Client: My target is a TetR family transcriptional regulator from Actinomycetota.

Its sequence is: MNTRPLSLTDDSPVERGDAARNRKRLLDAATQLVDEHGVDAVTMEAVATKAGVGKGTVFRRFGSRAGLMLALLDHSERELQHAFLFGPPPLGPGADPIERLVAFGRARIALVDVQGELLRAAESAGVRFSAPAHRVSLIHVQTLLREAGTVGDLPVLAQALLAPLDATLVLHQWRELGYPLERLADAWADLAQRMTRPAHR

My starting minibinder is: MDWKNMTLREAAEEFQKAYDAGLVDDDEVAEALSAKVREYLAGDPLAADYYLSAVEANGDNAEYLVMLFRYVARLYGR

The two are predicted to dock like this:
């Protein structure tokens, strides 16, 4: 039996937990607006209305529409991580590691449309996810390569598989070079499958 | 919470209870999960890095951390 009670201090877990759940509710409402109406429809007022809160609450949480866009960008990356760590197969656990790897790349490329719009709406020259978030993706790919029995330098191969998924590169390929995202996803899936096959006999 | 003296499975359950009660401290659950990952996955550095990186990336997300704790406990708990 656990005999130690939870601590309730000046920074009680209840207060931090409530703030985190409120932020998530606002980001979920904003995500629904993006899904239904696109990034341009997402305003501080629209999010407040969707979430059932005052506009001041949204302003206090995010500071500006640009701040909201950057928070949505971070939220989309965390949602992808949730999906590949805990979600249903083939992206999540319970599928063959090559199927999971292919699903990972397809999911990341599919996010580039929305993430590109969020970057533009944030009026940002560019933003990088934190080093820990990048490491999660890197180790995820490396783990799948190991589970698939891939021969080679797995840490370097994982980096080689992640490089073409860079959002800036994919946006350039899509928006400037004119490659449809589905074509880029198919090509990446082919690359990943070739890399994970045993060396030719 | 006295998580240092709990097993991985016990700690995951107690943090879930605390989360359900609205009483979880995200710094404490992140610390506890990291410590248990280092303890239980010492023999698999890649797996340890995977979950430690996930904790670091999500250190301000109590819901995610508790979910991750339960997942790791299911895979590696005794």
């Amino acid at each position: 039996m656990n005999t130690r009670p939870l601590s309730l201090t000046d920074d009680s877990p209840v207060e931090r937990g409530d703030a985190a759940r409120n932020r998530k509710r606002l980001l979920d409402a904003a995500t629904q607006l993006v899904d239904e109406h696109g990034v341009d429809a997402v305003t501080m007022e629209a999010v407040a209305t969707k979430a059932g809160v005052g506009k001041g609450t949204v302003f206090r949480r995010f500071g500006s529409r640009a701040g909201l866009m950057l928070a949505l960008l971070d939220h989309s990356e965390r949602e992808l991580q949730h999906a590949f760590l805990f979600g249903p197969p083939p992206l999540g656990p319970g599928a063959d590691p090559i199927e999971r790897l292919v699903a990972f790349g397809r999911a990341r490329i599919a996010l580039v449309d929305v993430q590109g719009e969020l970057l533009r709406a944030a009026e940002s020259a560019g933003v990088r996810f934190s080093a820990p978030a990048h490491r999660v993706s890197l180790i995820h790919v490396q783990t799948l390569l190991r589970e698939a029995g891939t021969v080679g330098d797995l840490p370097v191969l994982a980096q080689a598989l992640l490089a073409p998924l860079d959002a800036t590169l994919v946006l350039h390929q899509w928006r400037e070079l004119g490659y449809p995202l589905e074509r880029l996803a198919d090509a990446w899936a082919d690359l990943a499958q070739r890399m994970t096959r045993p060396a030719h006999r | 919470m006295d998580w240092k003296n709990m097993t991985l499975r016990e700690a995951a359950e107690e943090f879930q209870k605390a989360y359900d009660a609205g009483l979880v401290d995200d710094d404490e659950v992140a610390e506890a999960l990291s410590a248990k990952v280092r303890e239980y996955l010492a023999g698999d550095p890649l797996a340890a890095d995977y979950y430690l990186s996930a904790v670091e990336a999500n250190g301000d997300n109590a819901e995610y951390l508790v979910m991750l704790f339960r997942y790791v406990a299911r895979l590696y708990g005794r």

Where does it sit?

Consultant: On a mostly helical site, where target L85, F86, V136 and I139 offer hydrophobic surface among H82, H140 and several arginines. The binder faces it mainly with helices 3 and 4. All structures and changes in binding here are predictions, not measurements. Each candidate is compared with the reference, the best design so far.

Client: What does M67E do in binder helix 4?

Consultant: It is predicted to improve binding. Like methionine, glutamate lies against target H82 and F86, but it also hydrogen bonds to H82, which probably explains the gain. This becomes the reference.

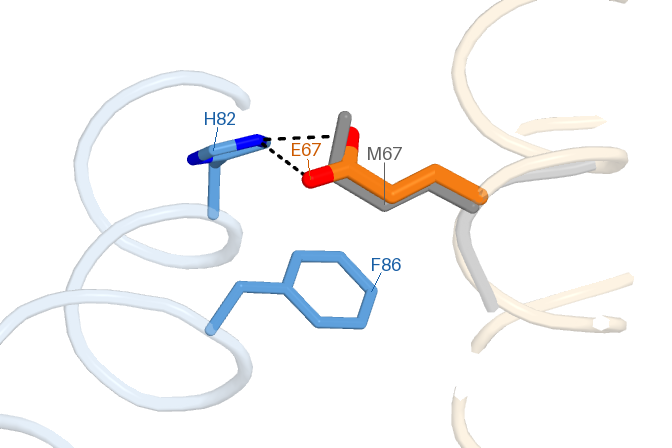
M67E beside target H82 and F86, with the old side chain gray, the new one orange and target residues blue. These views use one predicted model apiece and draw its polar contacts as dashes; the text goes by what most predictions agree on, which may be fewer bonds.

Client: And Y64F, in the same helix?

Consultant: This is expected to help, and it is carried forward. Tyrosine touches target F86, while phenylalanine also reaches H82 and L85. Without the hydroxyl, the ring may settle more easily into this largely nonpolar patch.

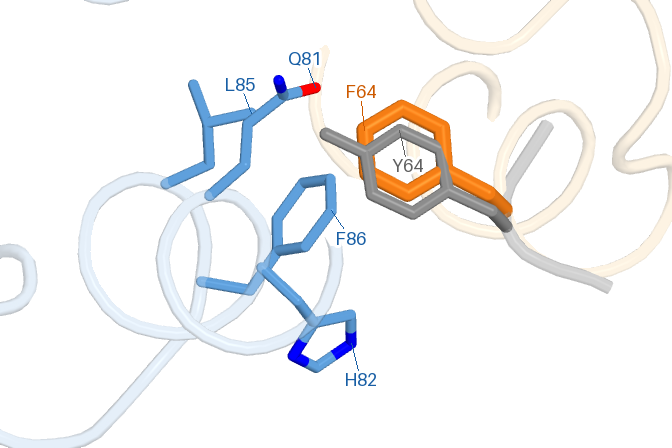
Y64F with target Q81, H82, L85 and F86.

Client: What about D49E in helix 3?

Consultant: Predicted binding is about the same, so the binder keeps D49. The longer side chain trades a salt bridge with target R135 for contact with target I139. Binder E56 takes up the bridge, perhaps compensating.

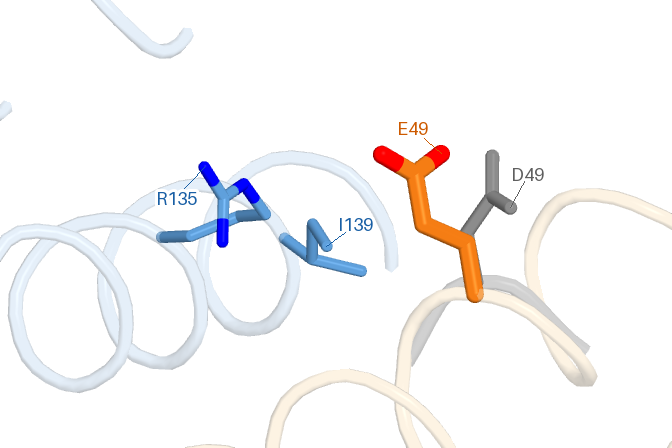
D49E with target R135 and I139.

Client: How does V24D+L46Y+A57P fare?

Consultant: It is predicted to bind far worse. In the reference, binder V24 grazes target P13, binder L46 meets target Q142 and R146, and binder A57 meets target P132. The candidate cannot be placed reliably, so its contacts are unknown. Proline may disrupt helix 3, but no single mutation can be blamed.

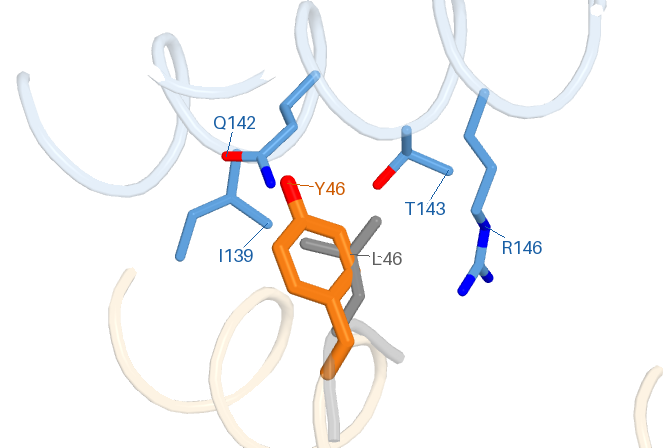
L46Y, overlaid on the reference pose, with target I139, Q142, T143 and R146.

Client: What happens with Y50E in helix 3?

Consultant: The predicted effect is negative. Glutamate retains the contacts with target L85, I139 and H140, including the H140 hydrogen bond, and adds a bond to T143. However, binder F64 loses target L85, and binder E63 loses target K24. A charge probably suits these hydrophobic neighbors less than a ring does.

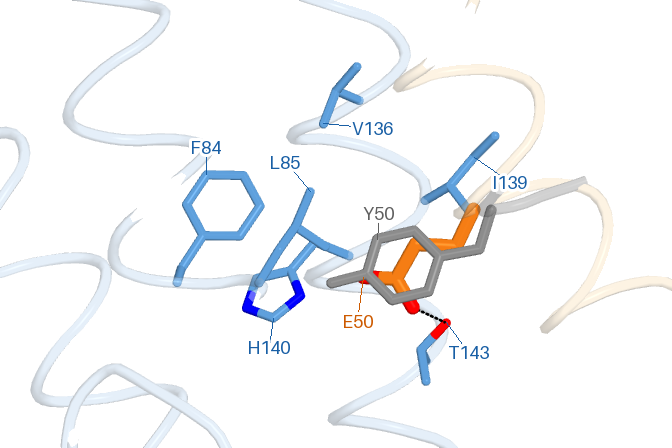
Y50E among target F84, L85, V136, I139, H140 and T143.

Client: And reversing a charge on that helix with E56R?

Consultant: The predicted effect is neutral, and the reference stands. Glutamate rests on target P132, whereas arginine sits near the like charge of target R135. Binder D49 gains contact with target I139, possibly offsetting any repulsion.

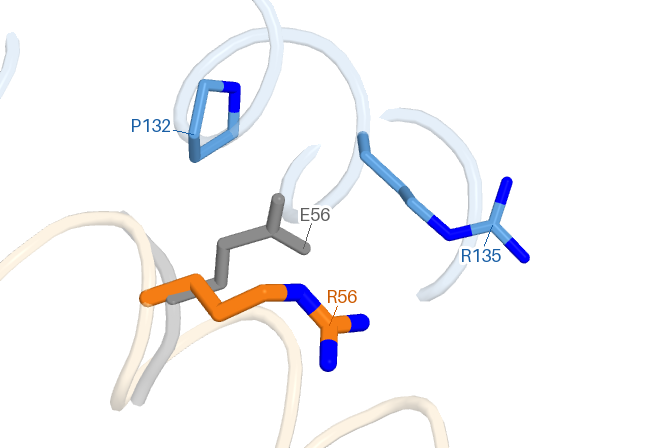
E56R with target P132 and R135.

Client: What about E63Q+E67I+Y71E, all in helix 4?

Consultant: Together they are predicted to impair binding. Binder Q63 only brushes target K24, position 67 loses target H82 and its hydrogen bond, and position 71 loses target P93. The latter two still touch target F86. Any of these losses could contribute.

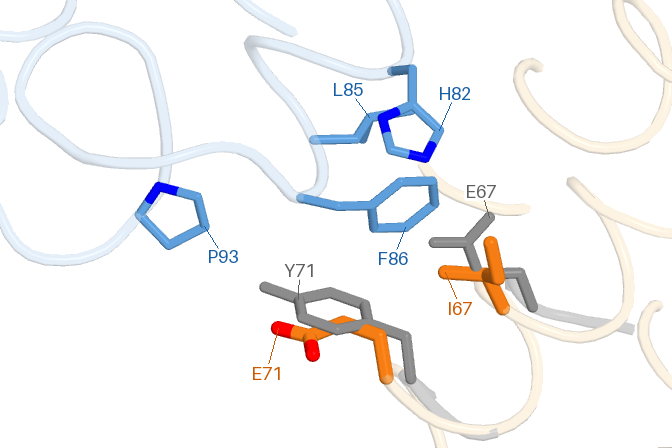
E67I+Y71E with target H82, L85, F86 and P93.

Client: What does the loop mutation D25Q do?

Consultant: It is expected to make little difference and is not kept. A salt bridge with target R16 gives way to contact with target P13, suggesting the bridge is replaceable.

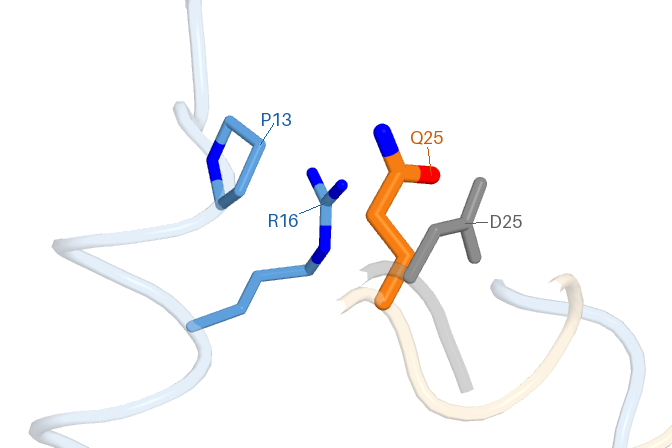
D25Q with target P13 and R16.

Client: And D25L?

Consultant: Leucine is predicted to destabilize the complex. It also gives up the bridge to target R16, but finds no lasting contact. Binder V24 settles against target P13 and R16, while binder E63 loses target K24. Since glutamine is tolerated, this position may prefer a polar side chain.

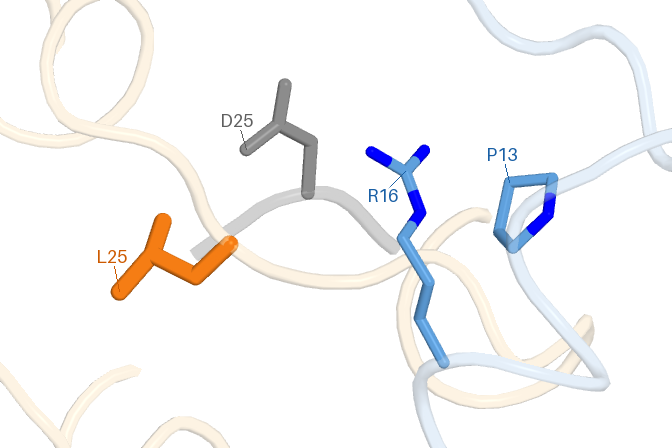
D25L with target P13 and R16.

Client: How about L23N+A54V+N61D?

Consultant: This candidate is predicted to bind better and becomes the reference. On helix 3, valine rests against target L85 and V136, which alanine hardly reaches. In the loops, binder N23 loosens contact with target V14, and binder D61 skims target K24 as well as R78. Binder F64 gains target Q81, while binder E63 loses its packing against target K24. Filling the hydrophobic gap is a plausible cause, though valine is never tested alone.

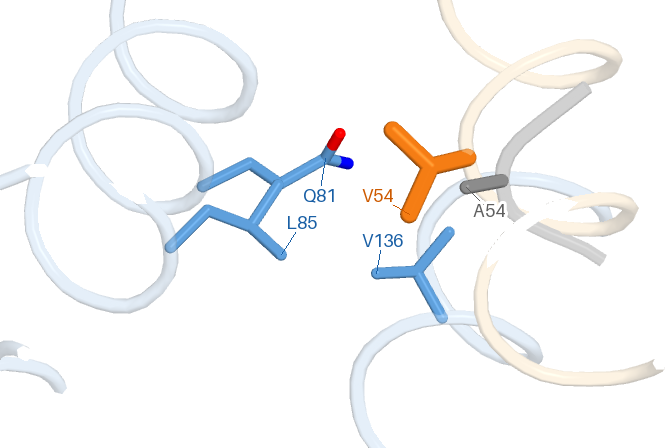
A54V with target Q81, L85 and V136.

Client: What comes of A47I+E67K+Y71L?

Consultant: Predicted binding hardly moves, so none is kept. Isoleucine gives helix 3 a new contact with target T143, which binder L46 and Y50 now touch too. Lysine preserves the hydrogen bond to target H82, while leucine keeps target F86 but loses P93. Gains and losses may cancel.

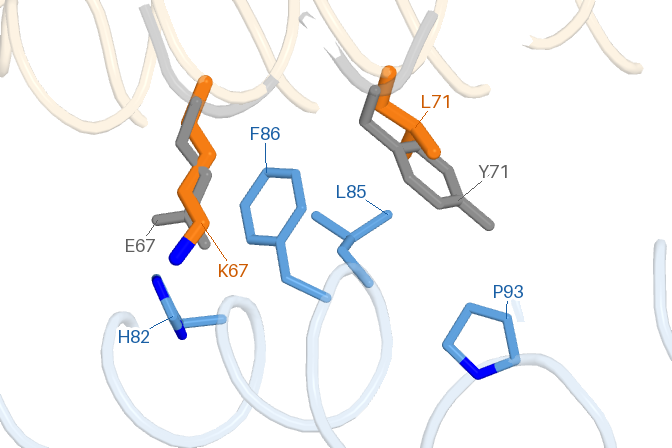
E67K+Y71L with target H82, L85, F86 and P93.

Client: And D26T+D60Y+Y71V?

Consultant: That combination is expected to hurt. Binder position 26, in helix 2, has no persistent contact either way. Tyrosine at loop position 60 gives up the salt bridge to target R78, although binder D61 takes it over. Valine loses target P93, and binder S53 loses target V136. The individual costs cannot be separated.

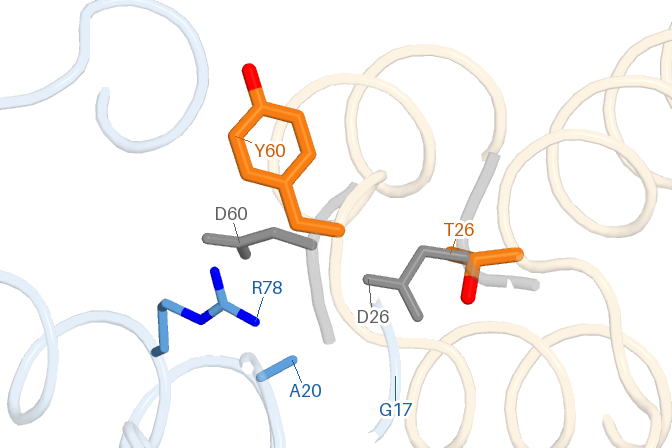
D26T+D60Y with target G17, A20 and R78.

Client: What about L46M in helix 3?

Consultant: It is predicted to impair binding. Methionine keeps leucine's contacts with target Q142 and R146 and adds T143. Elsewhere, binder D49 and N58 gain contacts with target arginines, while binder F64 loses target Q81. The contacts do not readily explain the result.

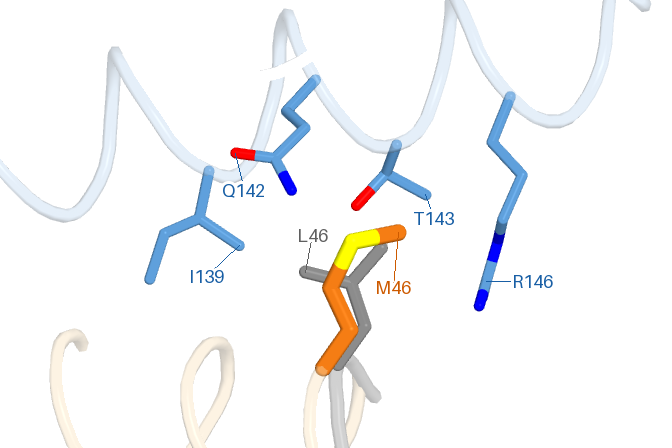
L46M with target I139, Q142, T143 and R146.

Client: How does E39R+L46E+N58Y do?

Consultant: It is predicted to destabilize the complex greatly. Binder position 39 stays out of steady contact. Glutamate forms a salt bridge with target R146 but loses Q142, and tyrosine keeps the hydrogen bond to target Q81 while leaning on R78. The binder shifts, gaining a bridge from its D61 to target R78 but losing the one from its D44 to target R146, plus contacts with target P132 and V136. Replacing leucine may contribute, since L46M alone is also unfavorable.

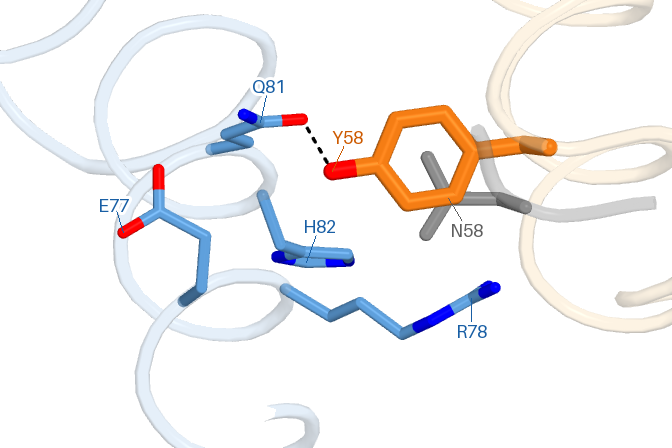
N58Y with target E77, R78, Q81 and H82.

Client: What does F64L do in helix 4?

Consultant: Binding is predicted to stay much the same, and the binder keeps F64. Leucine touches only target F86, giving up Q81, H82 and L85. Nonpolar character may matter more here than the ring's reach.

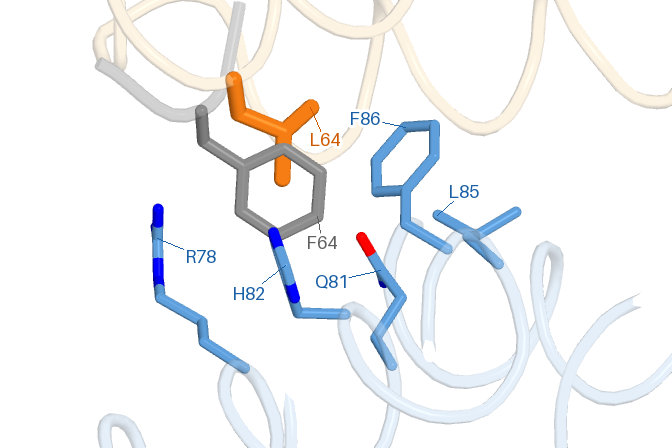
F64L with target R78, Q81, H82, L85 and F86.

Client: And G22E, in a loop?

Consultant: No real change is predicted, so glycine stays. It makes only glancing contact with target V14 and R21, while glutamate approaches the like charge of target D18. This edge of the site may be exposed enough for water to screen the repulsion.

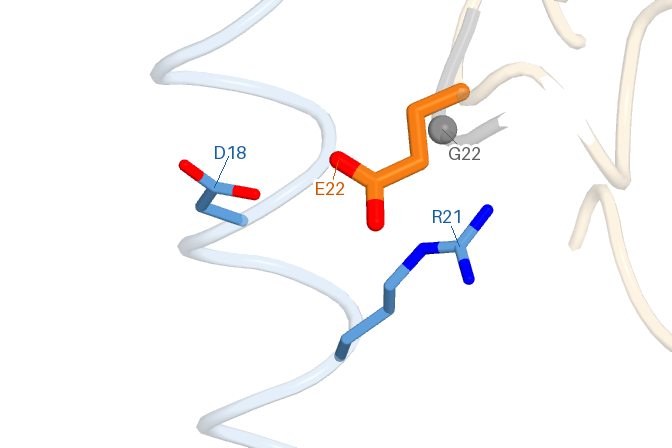
G22E with target D18 and R21.

Client: What about S53T+N58Y+R74E?

Consultant: The predicted effect is neutral, leaving the reference in place. On helix 3, threonine keeps target R135 and V136, adds P132 and I139, and hydrogen bonds to R135. Tyrosine again meets target R78 and Q81, and binder position 74 stays unengaged. The salt bridge to target R78 passes from binder D60 to D61. Evidently N58Y can be tolerated, at least in this company.

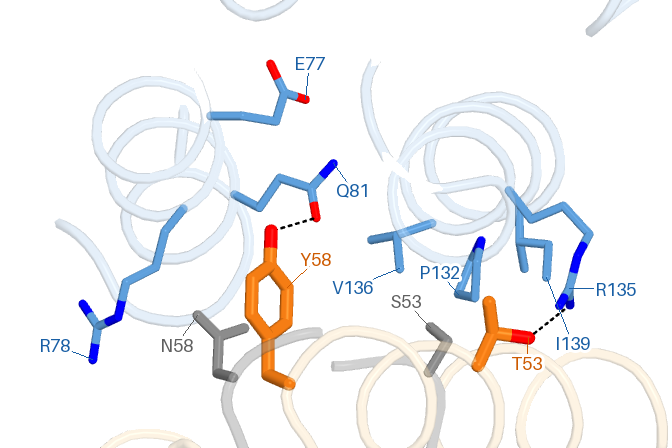
S53T+N58Y with target R78, Q81, P132, R135, V136 and I139.

Client: And A57W, on that same helix?

Consultant: It is expected neither to help nor to hurt, so alanine stays. Alanine touches only target P132. Tryptophan adds target E77, R78, Q81, A133 and V136, with a hydrogen bond to D74 and a backbone one to R78. But binder S53, E56 and F64 each lose contact, so its bulk may displace its neighbors.

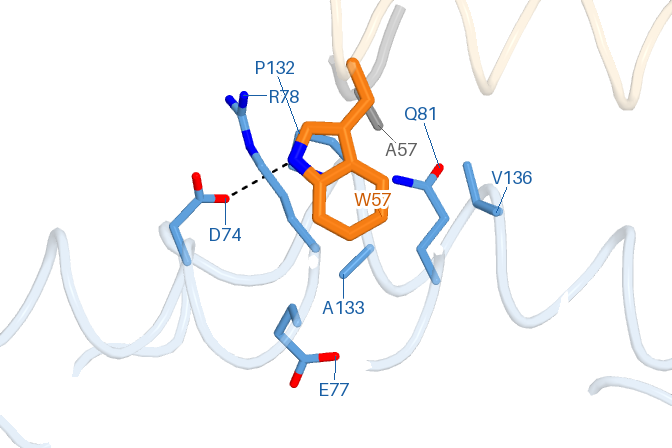
A57W with target D74, E77, R78, Q81, P132, A133 and V136.

Client: Which design ranks highest overall?

Consultant: The one carrying L23N+A54V+N61D+Y64F+M67E. It is predicted to bind far better than the start, with a confidently modelled interface.

Its sequence is: MDWKNMTLREAAEEFQKAYDAGNVDDDEVAEALSAKVREYLAGDPLAADYYLSVVEANGDDAEFLVELFRYVARLYGR

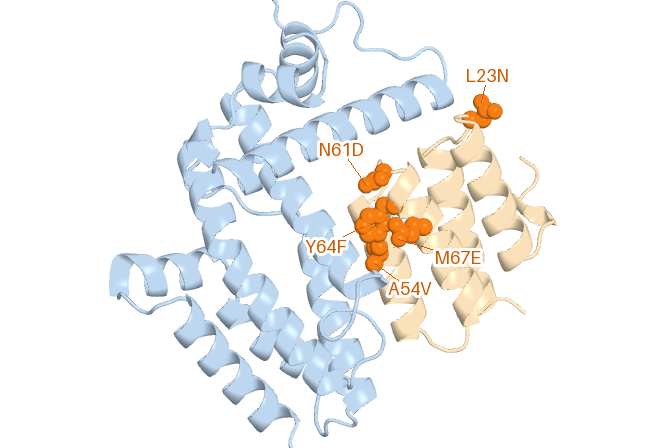
The final complex, with the target pale blue, the binder pale orange and side chains that differ from the start as orange spheres.

Client: So what does this target want from a binder?

Consultant: The predictions favor a hydrophobic center. Binder Y50 and V54 cover target L85, V136 and I139, with the tyrosine hydrogen bonding to target H140. Binder F64, L68 and Y71 gather around target F86, and leucine also serves at position 64. At binder position 46, they favor leucine against target Q142 and R146.

Around that center, they favor polar partners: binder E67 hydrogen bonding to target H82, binder N58 to target Q81, and binder acids D44, D60 and E63 facing target R146, R78 and K24, respectively.

They disfavor glutamate at binder position 50, leucine at 25 and even methionine at 46, and proline within helix 3 is suspect. Extra contacts alone are no reason to keep a mutation, particularly when neighboring residues lose theirs.